# Mutations in a nanobody designed against a Lactobacillus Tad2 family protein

Target, a Thoeris anti-defense Tad2 family protein from Lactobacillus (possibly one domain of it): MDKDMGINQAAKKAFQKDCYIQRKSKKDSDIVFYPTNSPSHIEIWSMKKEKMIMPNWNPKLDDLVATDWQLIKKESDPIKRVLSKIIN

Starting nanobody binder, numbered sequentially along the chain: EVQLVESGGGLVQTGDSLRLSCAASGSINISLYVAWFRQAPGKQRELVARVKDDDSTKYADFAKVRFTISRDTAKQTVYLQMSSLRPEDTAVYYCAVFRIRGFYWGQGTQVTVSS

Predicted complex (target, then binder):
Amino acid sequence: MDKDMGINQAAKKAFQKDCYIQRKSKKDSDIVFYPTNSPSHIEIWSMKKEKMIMPNWNPKLDDLVATDWQLIKKESDPIKRVLSKIIN
Amino acid sequence: EVQLVESGGGLVQTGDSLRLSCAASGSINISLYVAWFRQAPGKQRELVARVKDDDSTKYADFAKVRFTISRDTAKQTVYLQMSSLRPEDTAVYYCAVFRIRGFYWGQGTQVTVSS
């Protein structure tokens, strides 16, 4: 069971573990965030489309103070995904 | 820009050893999920070895005894130590780093093992 996480803790862990972050209150959303230490800052991604929608997420105050952030991982084996894309 | 650069390939004889290196640019986290693949002419690219973030490893059957994958995060380098090389190991060897956003591949390094 995940503890309450503010955005600072969630972003740090996601950067270290290569995860997206999302508010628990937005769990049904296709939108996730990817923290970077680059000019893209925090990127906005679509899980369904597997594409970056936009760099430089501009959070609202509610997002900055929220404590319901969670890490989002893909559960598929990256080896199998790579092989399915390069076969043939 | 993110780059992986393999080196250490070459022409060797059956029974020789080689150590392949894969240098990653500083923004790539090689502590997560890294792998070596190979592709012989006219064949599909195949897994050689991978290591996960918990340091667990997996090897293809042909590599289990003869090859060792490792990494040095301080040097940002992934290695493949190959021993007892055989002509069937002749291929272009690629390193890969798997990230949730996508995969990074190197350009490959040719290993040719003569009889």
């Amino acid at each position: 069971m995940d503890k309450d996480m503010g955005i600072n803790q969630a972003a740090k862990k996601a950067f270290q573990k290569d995860c997206y972050i999302q508010r628990k209150s937005k769990k049904d959303s296709d939108i996730v965030f990817y923290p970077t230490n680059s000019p893209s800052h925090i990127e906005i991604w679509s899980m369904k489309k597997e594409k970056m929608i936009m760099p430089n997420w501009n959070p609202k105050l509610d997002d900055l103070v929220a404590t319901d952030w969670q890490l989002i991982k893909k559960e598929s084996d990256p080896i199998k995904r790579v092989l399915s894309k390069i076969i043939n | 820009e993110v780059q992986l650069v393999e080196s250490g390939g070459g022409l060797v004889q059956t029974g020789d050893s080689l150590r392949l290196s894969c240098a990653a640019s500083g923004s790539i986290n090689i502590s997560l999920y890294v792998a070596w693949f190979r592709q012989a002419p006219g064949k599909q690219r195949e897994l050689v070895a991978r290591v996960k973030d918990d340091d667990s490893t997996k090897y293809a059957d042909f590599a289990k005894v003869r090859f060792t994958i490792s990494r040095d995060t301080a040097k940002q380098t992934v290695y493949l130590q190959m021993s007892s090389l055989r002509p069937e190991d002749t291929a272009v060897y690629y390193c890969a780093v798997f990230r949730i956003r996508g995969f990074y591949w190197g350009q490959g390094t040719q290993v040719t093992v003569s009889s």

All structures and effects described here come from computational prediction, not from measurement.

(1) The prediction for F98→I/I100→L/R101→G/F103→V, all in the binder's CDR3, gives the effect on binding as favorable. I98 keeps the hydrophobic contacts with target P78, I79 and V82, and V103 retains target V82. L100 adds a backbone hydrogen bond to target R81 alongside that to target D18. G101 gives up arginine's salt bridge to target E43 and its packing against target Y34 and W45, and bonds to Y34 through its backbone. No single mutation can be credited, and all four enter the running best.

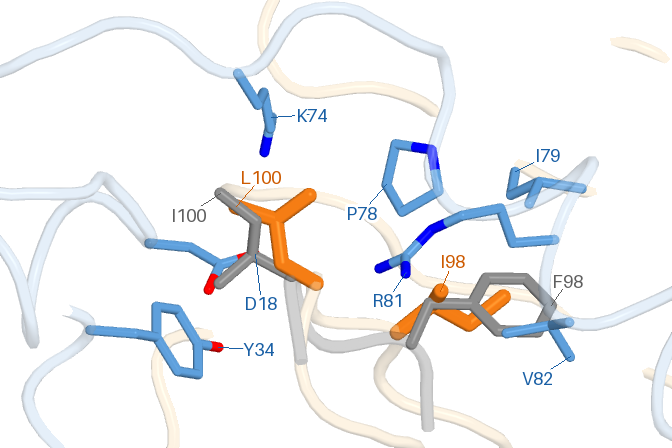
I100→L and F98→I near target D18, Y34, I79 and V82, with old side chains gray, new ones orange and target residues blue. Only one of the repeated predictions is pictured each time, with dashes for its possible hydrogen bonds; the text counts only contacts that most of the models share.

(2) Evaluated next, N29→Y/R50→S/R99→Y/Y104→P is predicted to bind far more weakly than the running best. The candidate cannot be placed reliably on the target. Binder R50 and Y104 had no stable contacts, whereas N29 bonded to the backbone of target Q16, and R99 bonded to the backbone of target F15 and paired with target D18. Losing R99 is a plausible cause, although a proline could also distort CDR3.

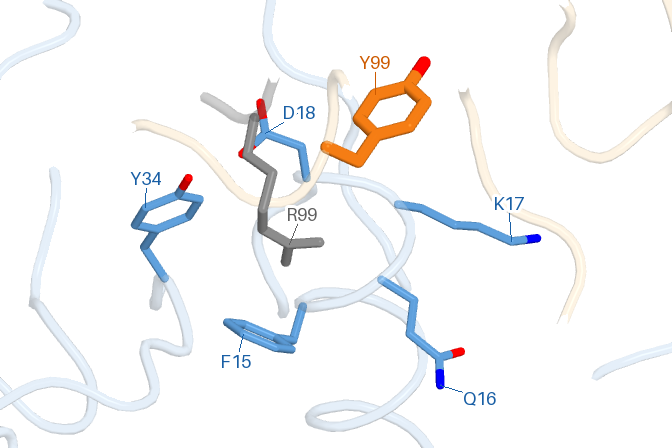
R99→Y with target F15, Q16, K17, D18 and Y34.

(3) In comparison to the running best, the binder carrying G101→Y shows a predicted loss of affinity. The tyrosine lies against target Y20, Y34 and W45 and forms a hydrogen bond to Y20. However, glycine's backbone bond to target Y34 disappears, as does the packing of binder L100 against target D18. A close backbone approach may be worth more here than added aromatic contact.

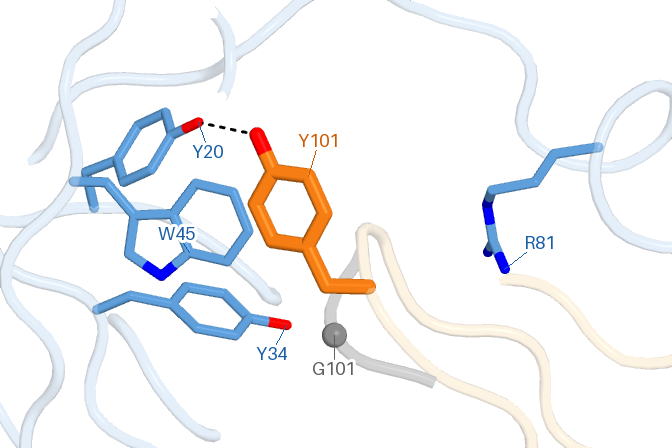
G101→Y with target Y20, Y34, W45 and R81.

(4) Under N29→L, the modelled affinity stays about where it is. This CDR1 position trades a hydrogen bond to the backbone of target Q16 for packing against the same residue. The bond therefore seems replaceable, and the running best keeps N29.

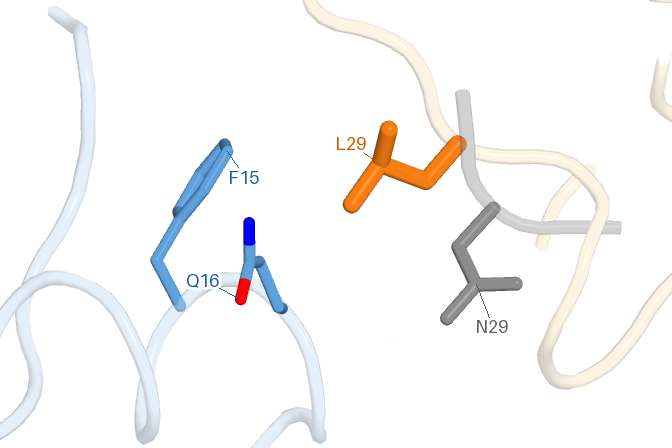
N29→L beside target F15 and Q16.

(5) Against the target, the I98→P/L100→E variant is predicted to perform far worse than the running best. No dependable binding orientation emerges. Proline may constrain CDR3 where I98 met target P78, I79 and V82, while glutamate would put a negative charge beside target D18 and the rings of target Y20 and Y34. Either mutation could be responsible.

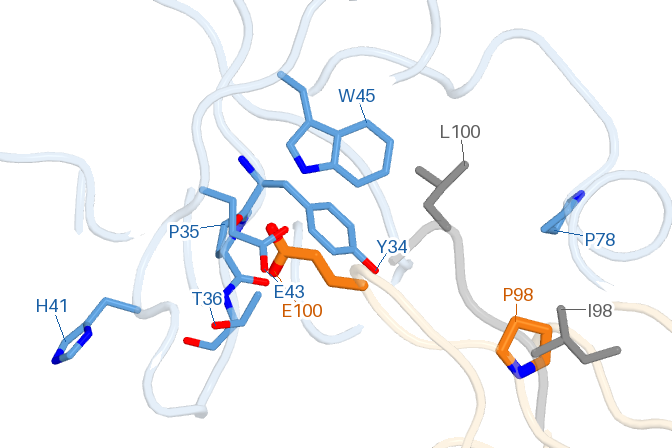
L100→E and I98→P laid onto the earlier design's pose, with target Y34, E43, W45 and P78.

(6) The computed effect of Y33→M/G101→A on binding is unfavorable. In CDR1, M33 keeps target P78 and I79 but no longer reaches target D77. A101 touches target Y34 and W45 without glycine's backbone bond, and binder R99 loses both its salt bridge to target D18 and its bond to the target F15 backbone. The resemblance to candidate 3 points toward alanine, without isolating it.

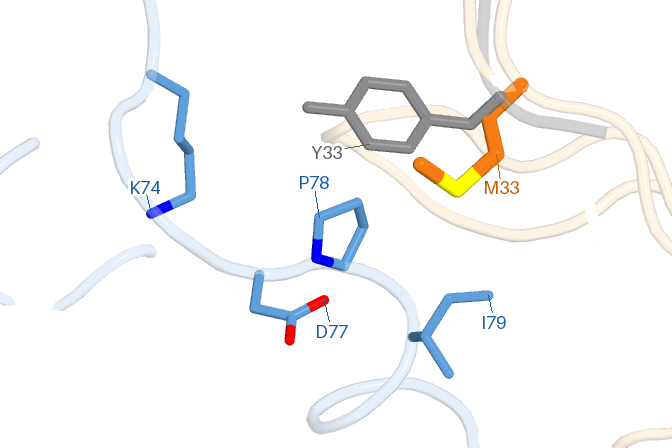
Y33→M with target K74, D77, P78 and I79.

(7) On evaluation, N29→S/Y33→M is expected to bind more strongly than the running best. S29 rests against target Q16 in place of the former hydrogen bond, and M33 narrows its contacts to target I79, a suitable nonpolar partner. Elsewhere, binder V2 and I28 meet target F15, and the binder G26 backbone bonds to target N37. A resettling of CDR1 may underlie the gain, though the two contributions cannot be separated. Both mutations are carried forward.

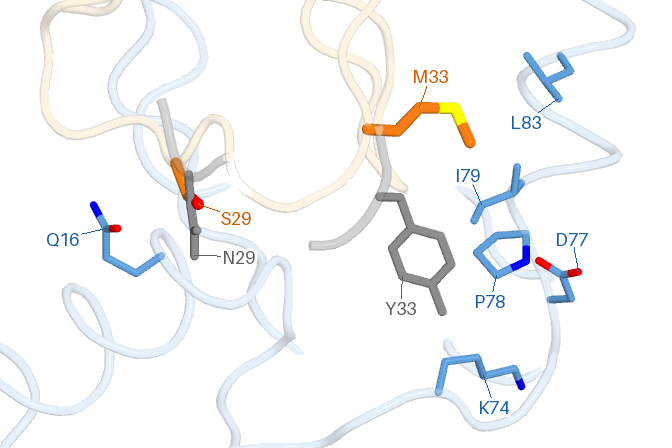
Y33→M and N29→S with target Q16, D77, P78 and I79.

(8) Compared with the running best, the binder carrying I98→L shows a large loss of predicted affinity. I98 now touches only target V82, whereas leucine also reaches target P78 and I79, and binder F37 gains target V82. Meanwhile, binder V2, G26 and I28 lose their contacts with target F15 and N37. Isoleucine's branching near the backbone may shape CDR3 better, but the contacts alone do not explain so large a loss.

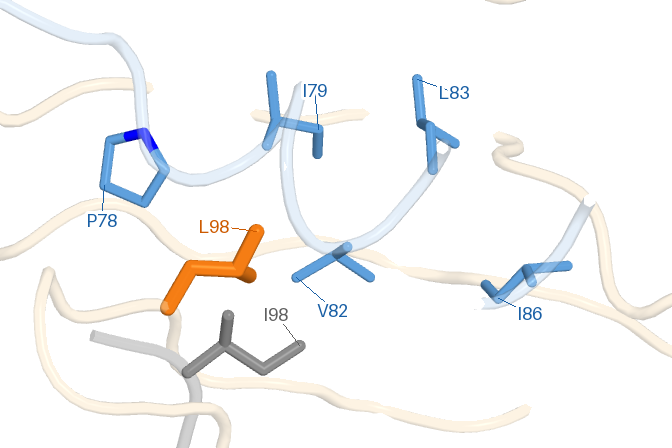
I98→L with target P78, I79, V82, L83 and I86.

(9) Under G101→L, the computed affinity moves sharply downward. Leucine contacts target Y20, Y34 and W45, but the backbone bond to Y34 is again absent. Binder L100 also loses target Y34, and binder Y104 loses a bond to the target T36 backbone. As with tyrosine and alanine, a side chain here appears to disturb how the loop sits.

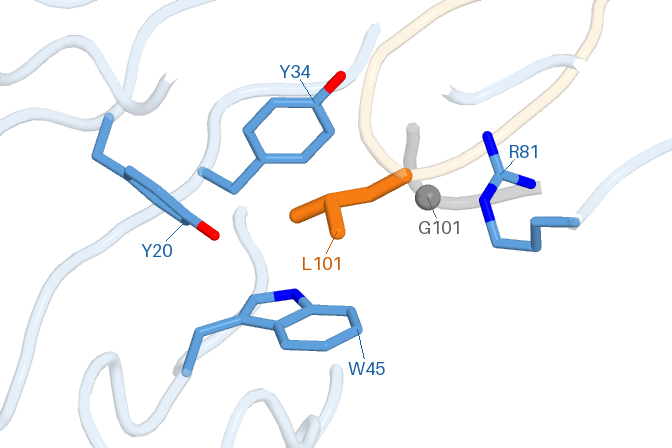
G101→L with target Y20, Y34, W45 and R81.

(10) Against the target, the S27→A variant performs far worse than the running best in the prediction. S27, in CDR1, makes a backbone hydrogen bond with target Q16, while alanine only grazes target F15. The contacts of binder V2, G26 and I28 also vanish, although binder L100 gains target W45. Since alanine retains the same backbone groups, the serine hydroxyl may act indirectly by supporting the loop's conformation.

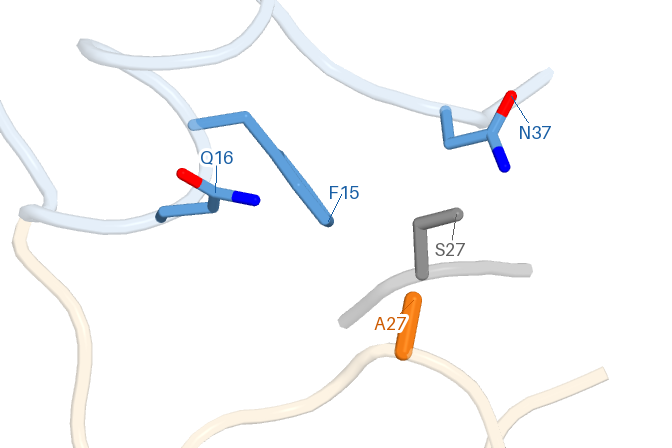
S27→A with target F15, Q16 and N37.

(11) The prediction for R99→S gives its effect on binding as strongly unfavorable. Arginine packs against target F15 and D18, bonding to the backbone of the first and forming a salt bridge with the second. Serine offers only a backbone bond to target R81. The binder shifts, bringing its L47 and R50 onto target I79 and releasing its V2, G26 and I28 contacts. This isolated mutation suggests that a long, positive side chain suits the surface around target D18.

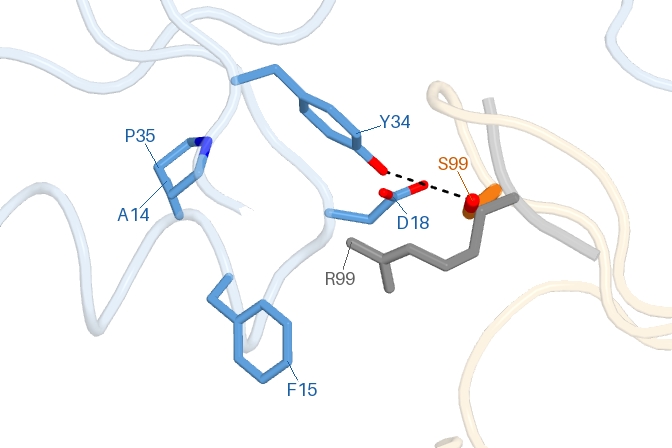
R99→S with target A14, F15, D18 and Y34.

(12) When evaluated, I98→K/R99→G is predicted to bind much more weakly than the running best. Its placement is too uncertain for contacts to be assigned. Lysine would bring a charge to nonpolar target V82, and glycine removes the side chain that engaged target F15 and D18. The result agrees with the sensitivity of both positions in candidates 8 and 11.

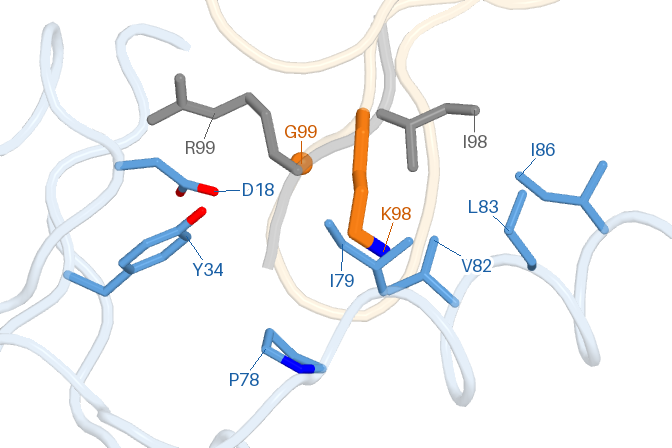
I98→K and R99→G laid onto the earlier design's pose, with target D18, Y34, I79 and V82.

(13) In comparison to the running best, the binder carrying R50→S shows a gain in predicted affinity. This CDR2 arginine has no persistent target contact, and serine merely brushes target I79. The binder nevertheless repositions, so that its M33, F37 and L47 gain target P78, V82 and I79, respectively. Removing a bulky, charged group may let this hydrophobic face settle against the target helix. The contacts of binder V2, G26 and I28 are lost here too, so their loss alone is unlikely to explain candidates 8, 10 and 11. The mutation joins the running best.

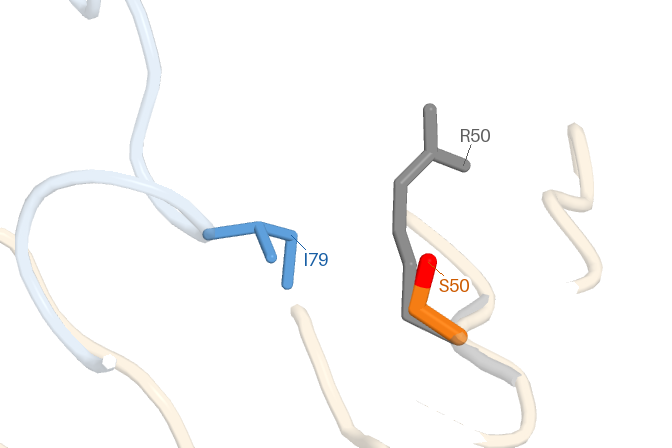
R50→S beside target I79, with the old binder laid onto the new pose.

(14) Under L32→E, the expected affinity moves downward. Leucine in CDR1 lies against target K17 and D18, whereas glutamate makes only glancing contact with these and with target Q16 and K73. Binder L100 also loses target K73. No salt bridge forms despite the nearby lysines, so lost packing, perhaps with repulsion from target D18, is the likely cost.

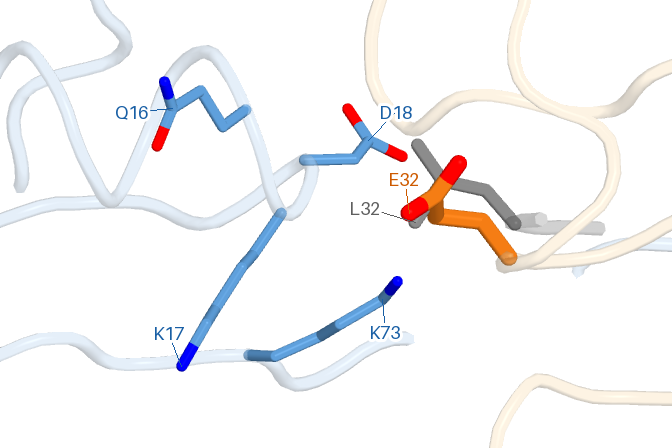
L32→E with target Q16, K17, D18 and K73.

(15) Against the target, the S50→M/L100→K variant is modelled as performing far worse than the running best. M50 meets target I79, and K100 forms a salt bridge and an extra hydrogen bond with target D18, but gives up leucine's packing against target C19, K73 and E75. As the binder moves, its F37 trades target L83 for I86 and its W105 loses target V82. Burying a charge at position 100 or restoring bulk at position 50 could outweigh the new bonds.

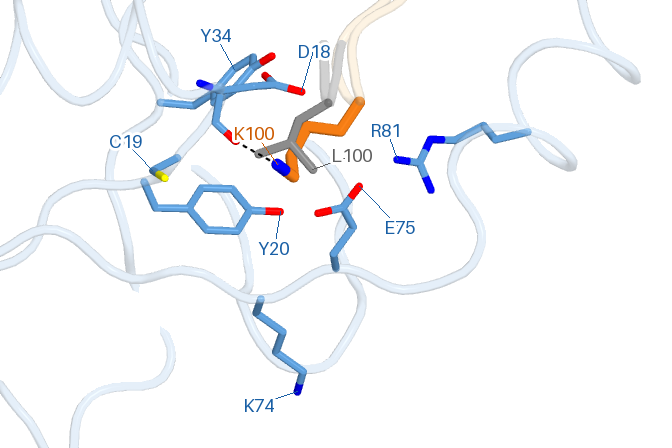
L100→K with target D18, C19, Y20, Y34 and E75.

(16) The computed effect of L32→N/R99→H on binding is strongly unfavorable. The prediction yields no trustworthy arrangement of the complex. Asparagine replaces a nonpolar contact with target K17 and D18, and histidine is shorter than the arginine beside target D18 and mostly uncharged. Both mutations may weaken the same patch, in unknown proportions.

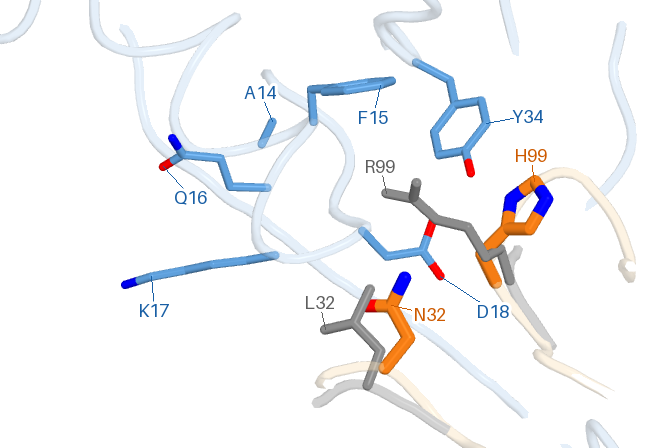
R99→H and L32→N laid onto the earlier design's pose, with target F15, K17, D18 and Y34.

(17) Evaluated together, I28→L/G101→L give a binder expected to bind far more weakly than the running best. No reliable pose is found. Binder I28 has no lasting target contact at this stage, while G101 supplies the backbone bond to target Y34. G101→L alone is strongly unfavorable in candidate 9 and is the likelier cause, although an effect of I28→L on CDR1 is not excluded.

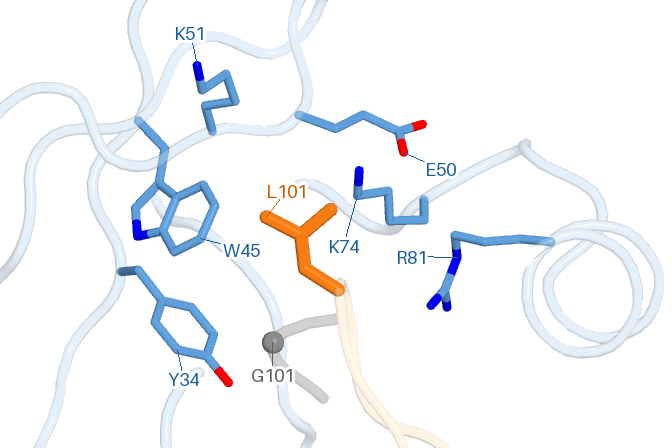
G101→L with target Y34, W45, K74 and R81.

The overall best is candidate 13, which carries N29→S/Y33→M/R50→S/F98→I/I100→L/R101→G/F103→V. It is predicted to bind far better than the starting design, with moderate confidence in the modelled interface.

Final sequence: EVQLVESGGGLVQTGDSLRLSCAASGSISISLMVAWFRQAPGKQRELVASVKDDDSTKYADFAKVRFTISRDTAKQTVYLQMSSLRPEDTAVYYCAVIRLGGVYWGQGTQVTVSS

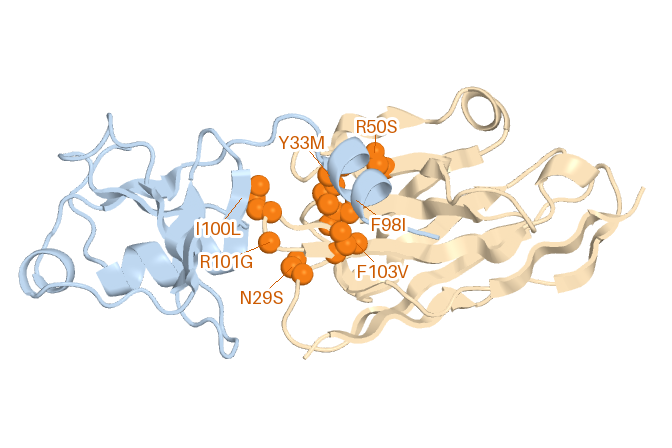
The whole final complex, with the target pale blue, the binder pale orange and side chains that differ from the start as orange spheres.

The predictions favor a binder that covers two areas of this target. The first is the hydrophobic, largely helical stretch of target P78, I79, V82, L83 and I86, met by binder M33, F37, L47, I98, V103 and W105, with binder R45 also against target I86. Mostly nonpolar side chains suit it, and shape appears to matter, since isoleucine is strongly preferred to leucine at binder position 98. At nearby binder position 50, a small serine is preferred to arginine.

The second area surrounds target D18, Y20 and Y34. Here the predictions favor a binder with leucine at 32, arginine at 99, a nonpolar leucine at 100 and glycine at 101, the last two forming backbone hydrogen bonds to target D18 and Y34. They also favor keeping binder S27, possibly for loop shape. They disfavor adding a side chain at 101, shortening R99 and placing glutamate at 32. Charges at 98 or 100 and prolines in CDR3 also fare poorly, though only tested alongside other mutations. Extra contacts at a mutated position do not by themselves signal higher predicted affinity.